The target is the 2,3-diphosphoglycerate-dependent phosphoglycerate mutase from Bacillales, an enzyme that interconverts 3- and 2-phosphoglycerate. The site in question is built from several loops with neighbouring helices and strands, and it mixes aromatic and aliphatic side chains with charged ones.

Target sequence: MLTIYLVRHGETQSNRENRLQGWKDSPLTDKGIKKAQLLGKRLSKIEFNAVYQSPIERVVKTAEYILSRRNIPTITEENLKEIGFGEWEGMTKEEVREKYKKENDNYWNAPHQYDHRPHKAEGLADFRNRVEDALKRILAENDSGNILIVTHGITIKAILAYIMDLPTEKFWDTPYIFNTSLTVFHWDGERFQFEMVDDTSHFEKDC

Starting binder, a 66-residue minibinder: HSPKEREFMRKEREGLAAAKESQRLFGLVPKYDKAGDKEKLAKVTKAYMDVTHEIRRDYALYIPLD

Folding the sequences together gives this model.
């Protein structure tokens, strides 16, 4: 049985400013760093076979703070990067809603009708396919033990949507994922089983 | 803080509280489904969907979804 520890990157400056990031990056906030370190303490006694991470710096830095001085094989997985937002990257959510009203409304309310082309973004189908491909490869490379995956909020939703077998129409029926939250699930070669989803107990004591 | 900034902070706090409620409700759905408790499953599923819709409708501008 394989156990997967799935983590969203820590809070970034763009998160604080309500800006979409996609493939564009911004630094972790002091809060983001502290919460990643608290998660690292929570995970300190778990023996990981490997760490898989998105190539984007906010994820790379989050993983560094979680692992601290631990020497665990760390693999960069290109297909774990966030959905590409194209021209929306760096815009506030309000600016996107005002300038791209139809595309924004469909993205949230009718994701199966979302048109990514006006802002040169990544389509939901292509995004889902590459994230699912990445997960399948990671599961094929590991038959037992524990692995850590550090990635992004919408990428985690794509993983959850795959496990829950959700069509794109229902993509947003997946739960909200807090920065530095912990999701744990098991894979036995045939079935997934959730242990916990979006758990934040490691930093709620300090809030 | 300006009145506009205070309004943003209030909406952010409310949105994050809704997100925490969705987290709690989601954790109960598989539990009641496995137990075969159709009445509790229906109530919790509806509550989860209502909160999830509320987040998208009222708070999407104020809390990070990515």

The binder meets the target with two helices and a C-terminal loop. Helix 1 lies against target residues Y176, F178 and D198, helix 2 against W172 and D173, and the loop reaches R8, K93 and W108. All structures and changes in binding described here are computed, not measured.

## Design 1: L65F

Binder residue L65, in the C-terminal loop, rests against target W108 and Y176. Predicted affinity for the L65F variant goes up sharply.

Phenylalanine keeps both partners and also reaches target I154, K157 and W172. The larger, flat ring probably fills an aromatic-lined pocket that leucine only partly occupies. Binder R56 loses its hydrogen bond to the target's W172 backbone, while the loop gains contacts elsewhere. L65F is carried forward.

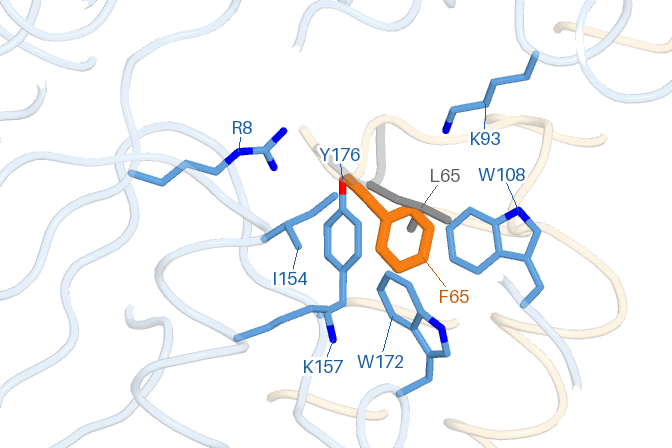
L65F, with the old side chain in gray, the new one in orange and target residues, including W108, I154, W172 and Y176, in blue. Dashes in these pictures mark polar contacts in a single prediction; a bond that most other predictions lack is treated as absent in the text.

## Design 2: E12R, F26L and R56M

On binder helix 1, E12 has no steady partner and F26 touches target M164, P175 and V197. On helix 2, R56 lies against target W108 and W172 and forms a salt bridge with D173. Together, E12R, F26L and R56M are expected to raise affinity for the target.

R12 hydrogen-bonds to the backbone of target N15, and L26 keeps P175 and V197 but not M164. M56 stays on both tryptophans and gives up the salt bridge, while binder H53 gains a hydrogen bond to D173. Nonpolar methionine may suit the tryptophan rings, but no single edit can take the credit here. All three are kept.

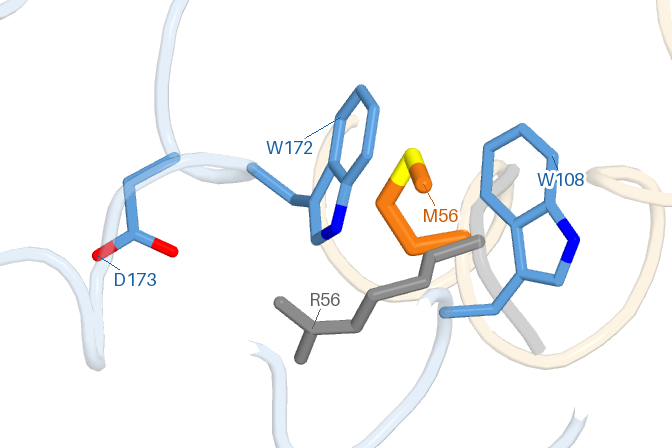
R56M beside target W108, W172 and D173.

## Design 3: P30I

Binder P30, in helix 1, makes no lasting contact with the target. The P30I variant shows better predicted binding.

Isoleucine reaches F194, M196 and V197 at the end of a target strand, which likely extends the hydrophobic interface. Removing proline may also steady the helix, since proline cannot donate a backbone hydrogen bond. This becomes the best design so far.

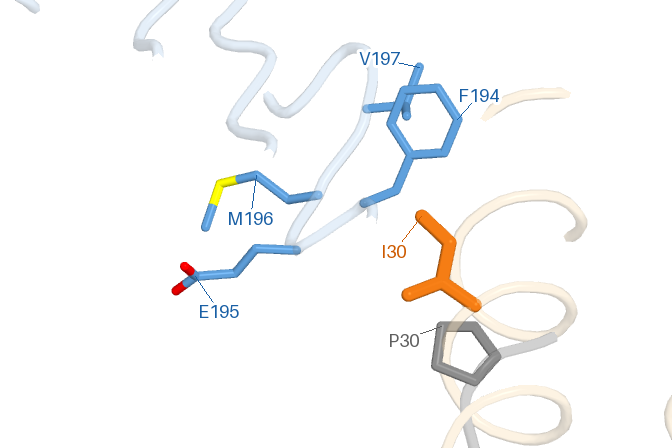
P30I near target F194, M196 and V197.

## Design 4: R12K, Q23R and L61M

In binder helix 1, R12 bonds to the target's N15 backbone and Q23 to D198 and T200. Loop residue L61 touches target N18 and W108. When R12K, Q23R and L61M are introduced into the best design so far, predicted binding is essentially unchanged.

R23 adds salt bridges to target D198 and E204, but K12 loses the N15 bond and only grazes R16. M61 trades target W108 for K93 and R97, and binder I30 loses M196 and V197. Gains and losses may cancel, and the edits are dropped.

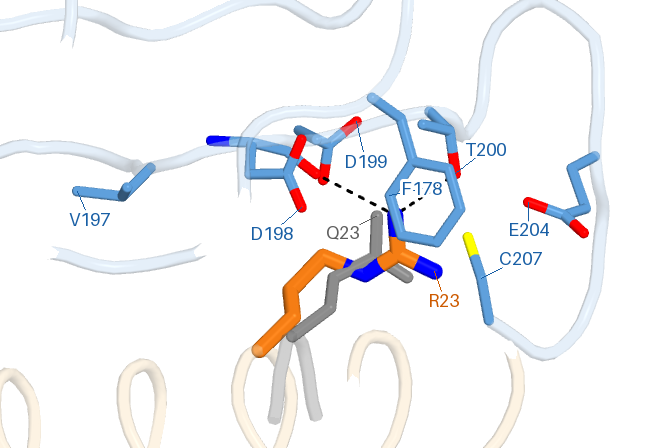
Q23R with target D198, T200, E204 and their neighbours.

## Design 5: K34V

Binder K34, in helix 1, only brushes target Q193, F194 and E195. Predicted affinity for the K34V variant stays about the same.

Valine makes no steady contact, suggesting that lysine contributes little at this edge of the interface. K34 stays.

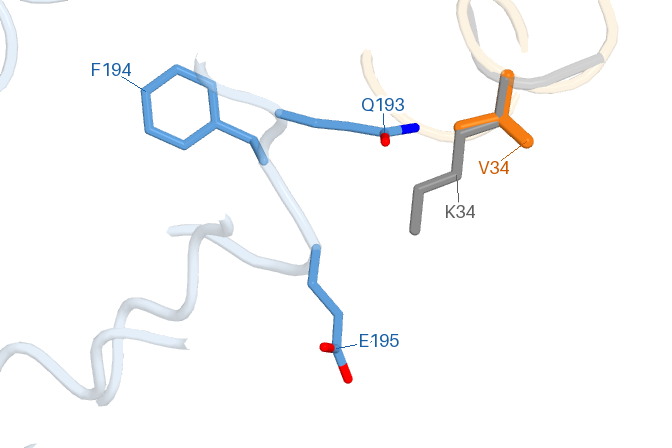
K34V near target Q193, F194 and E195.

## Design 6: A60I

Binder loop residue A60 touches target W108 and hydrogen-bonds to K93 through its backbone. A60I is expected to lower affinity for the target.

Isoleucine keeps both contacts, but others shift. Binder L61 leaves target W108 and binder P64 loses its backbone bond to R8, although binder D66 gains interactions with R8 and H9. The bulkier, branched side chain probably disturbs how the loop sits. Alanine is retained.

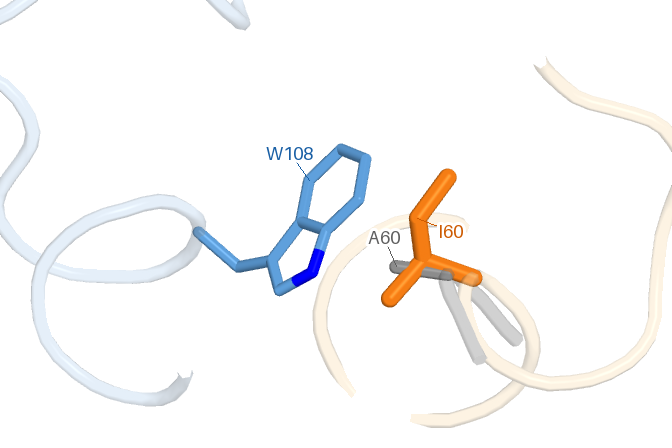
A60I beside target W108.

## Design 7: M49Y

Binder M49, in helix 2, leans on target D173. The M49Y variant shows essentially unchanged binding in the prediction.

Tyrosine touches the same aspartate and finds no new partner, so its ring and hydroxyl seem to add little. The edit is not kept.

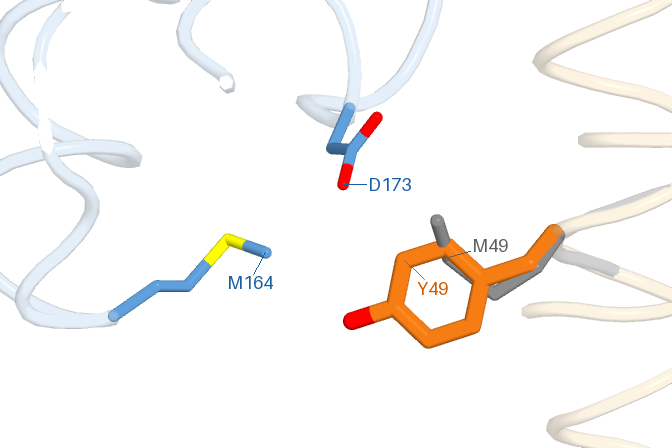
M49Y with target M164 and D173.

## Design 8: R12Q

Binder R12 hydrogen-bonds from helix 1 to the backbone of target N15. When R12Q is introduced into the best design so far, modelled binding is weakened.

Glutamine has no steady partner, and the binder loop loses contacts with target W108 and R8. Arginine's reach and positive charge probably both help. Lysine also loses the N15 bond in design 4 without a net cost, but it keeps the charge and comes with other edits that may compensate. R12 stays.

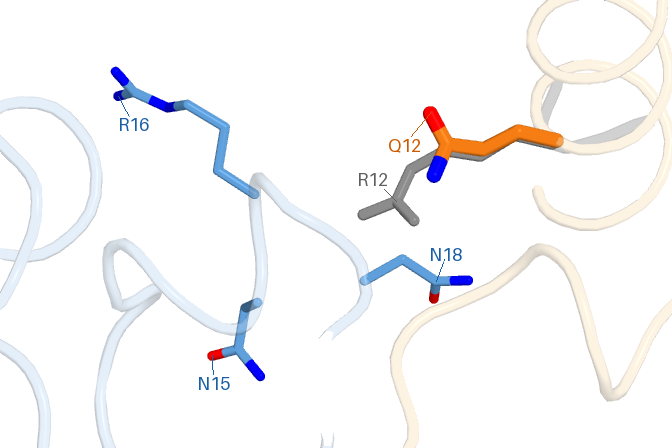
R12Q near target N15, R16 and N18.

## Design 9: T52I

Binder T52, in helix 2, sits against target D173. Predicted affinity for the T52I variant stays about level.

Isoleucine, also branched at its beta carbon, keeps that contact, which suggests that threonine's hydroxyl is dispensable. The edit is not carried forward.

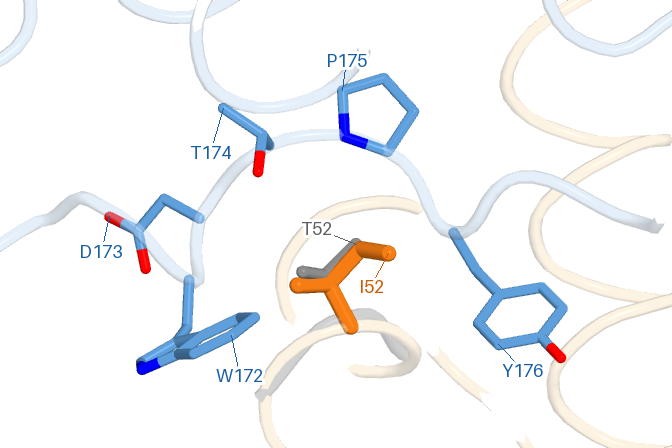
T52I alongside target residues W172 through Y176.

## Design 10: P64S

Binder loop residue P64 touches target N15, and its backbone bonds to R8 and Y176. P64S is expected to leave affinity for the target largely intact.

Serine preserves these contacts and adds side-chain hydrogen bonds to R8 and N15. However, binder L61 loses target W108 and binder F65 loses W172. Looser packing and a more flexible loop may offset the new bonds. Proline remains.

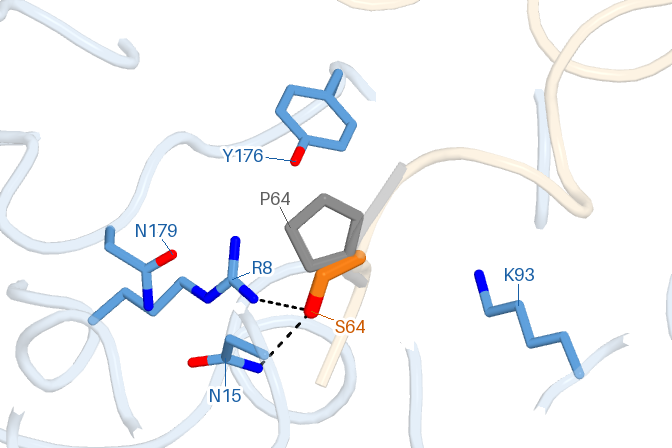
P64S with target R8, N15 and Y176.

## Design 11: R12V, M49I and F65R

Binder R12 bonds to the target's N15 backbone, M49 touches D173, and F65 occupies the pocket around W108, I154 and W172. The variant combining R12V, M49I and F65R shows much poorer predicted binding.

The binder cannot be placed reliably, so its new contacts are unknown. Putting a charge into a largely nonpolar pocket is a plausible cause, though losing R12 may also matter and the effects cannot be separated. None of the edits is kept.

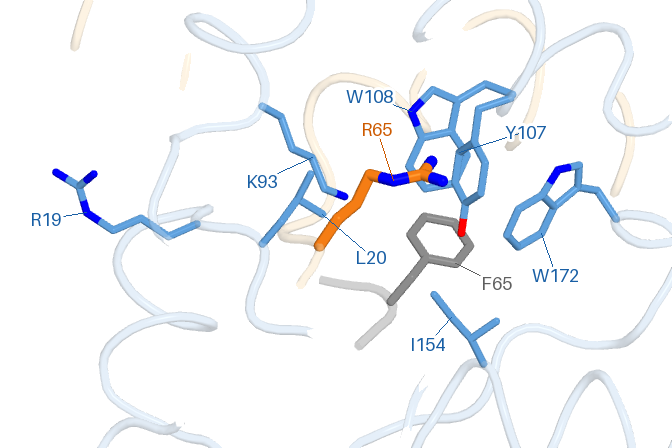
F65R, laid onto the earlier design's pose, among target W108, I154 and W172.

## Design 12: A19S, L61P and F65V

Binder A19, in helix 1, lies against target Y176 and F178. In the binder loop, L61 touches target N18 and W108, and F65 fills its pocket. When A19S, L61P and F65V enter the best design so far, computed binding is greatly weakened.

S19 keeps alanine's partners, P61 loses W108, and V65 no longer reaches target K157 or W172. An underfilled pocket would fit the preference for phenylalanine over leucine, but the rigid proline or polar serine could contribute too. All three edits are discarded.

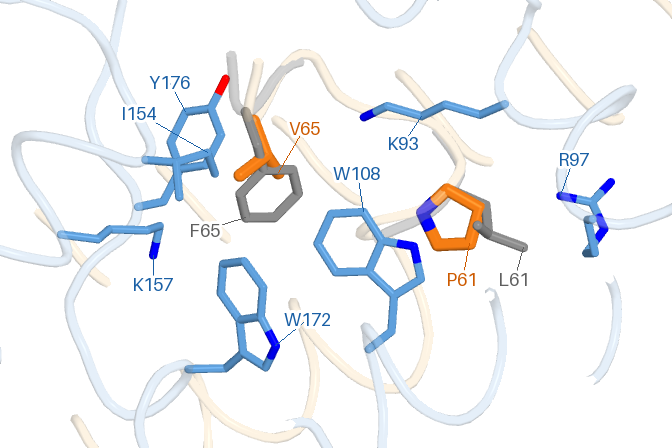
F65V and L61P with target K93, W108, I154, W172 and Y176.

## Design 13: T52Y

Binder T52 contacts only D173 on the target. Predicted affinity for the T52Y variant goes down.

Tyrosine hydrogen-bonds to target K157 and the W172 and T174 backbones, and lies against D173, P175 and Y176. Meanwhile binder K20, Y48 and M49 each lose packing. Since isoleucine is tolerated here, the much larger ring may be wedging its neighbours away from the target. A residue can gain contacts at the expense of the whole interface, and T52 stays.

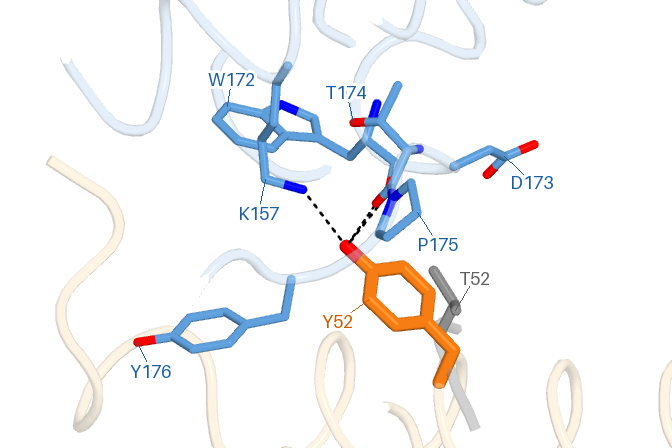
T52Y with target K157 and residues W172 through Y176.

## Design 14: A18L

Binder A18, in helix 1, has no steady target partner. A18L is expected to leave affinity about where it is.

Leucine does not engage the target either, so the extra bulk probably points away from the interface. The edit is not adopted.

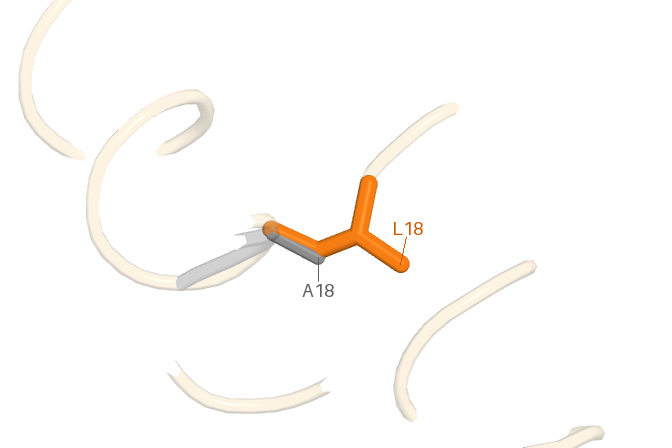
A18L, with no target residue close enough to be drawn.

## Design 15: A19Q

The adjacent binder residue, A19, faces the rings of target Y176 and F178. The A19Q variant shows far poorer predicted binding.

Glutamine touches the same rings, and binder F65 loses target I154. These contacts alone do not explain so large a drop. A long polar side chain may fit badly in a space suited to a methyl group. Alanine is kept.

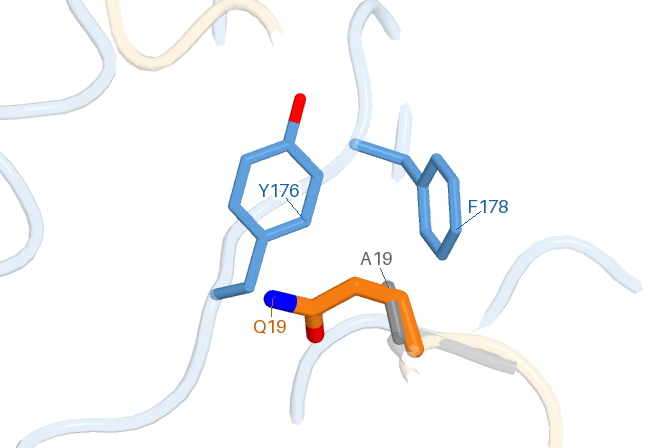
A19Q against target Y176 and F178.

## Design 16: R12K, A19L and K20Y

Along binder helix 1, R12 bonds to the target's N15 backbone, A19 meets Y176 and F178, and K20 touches F178 and bonds to T200. With R12K, A19L and K20Y in the best design so far, predicted binding is weakened.

K12 only skims target R16, and L19 stays on both rings. Y20 keeps target F178 and exchanges T200 for K205 and the D206 backbone. Crowding at binder position 19 would agree with A19Q, but the lost hydrogen bonds are also candidates. The edits are dropped.

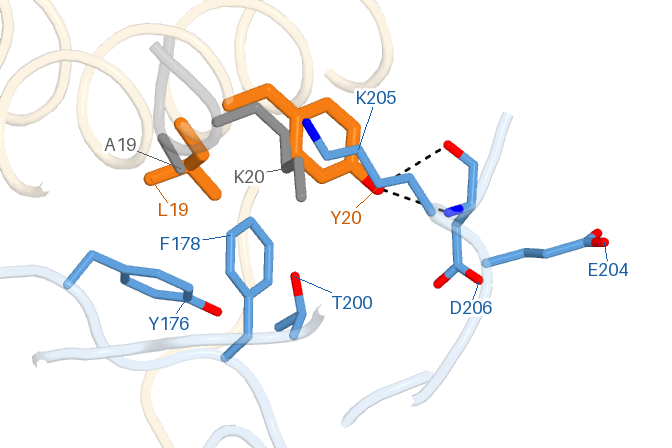
K20Y and A19L with target Y176, F178, T200, K205 and D206.

## The overall best and what the predictions favor

The best design overall is design 3, which carries E12R, F26L, P30I, R56M and L65F. It is predicted to bind far better than the start, and its interface is modelled with confidence.

Final sequence: HSPKEREFMRKRREGLAAAKESQRLLGLVIKYDKAGDKEKLAKVTKAYMDVTHEIMRDYALYIPFD

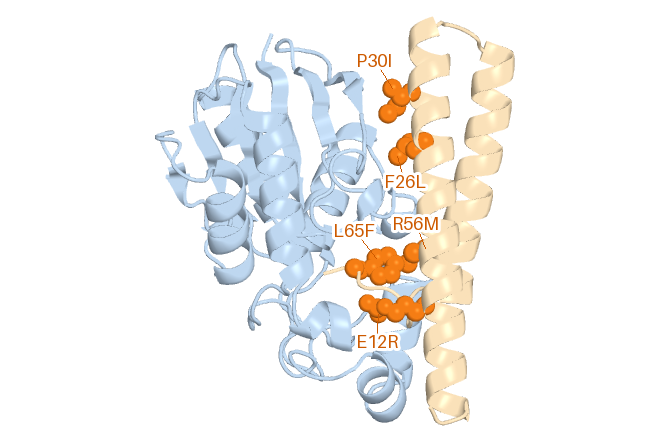
The final complex, with the target in pale blue, the binder in pale orange and side chains that differ from the start as orange spheres.

The predictions favor a binder anchored by phenylalanine at position 65, in the pocket formed by target W108, I154, K157, W172 and Y176. Around it, the binder loop makes backbone hydrogen bonds and fares better with a small residue at 60. On helix 1, they favor arginine at 12, alanine at 19 against the target's aromatic rings, and a hydrophobic side chain such as isoleucine at 30. Leucine at 26 and methionine at 56 supply nonpolar contacts, though their separate effects are untested.

Binder positions 18, 34, 49 and 64 tolerate the single edits tried without gaining from them, as does 52 with isoleucine. The predictions argue against added bulk at 19 or 60, a large ring at 52 and glutamine at 12. On the less direct evidence of combined edits, they also disfavor a small or charged residue at 65.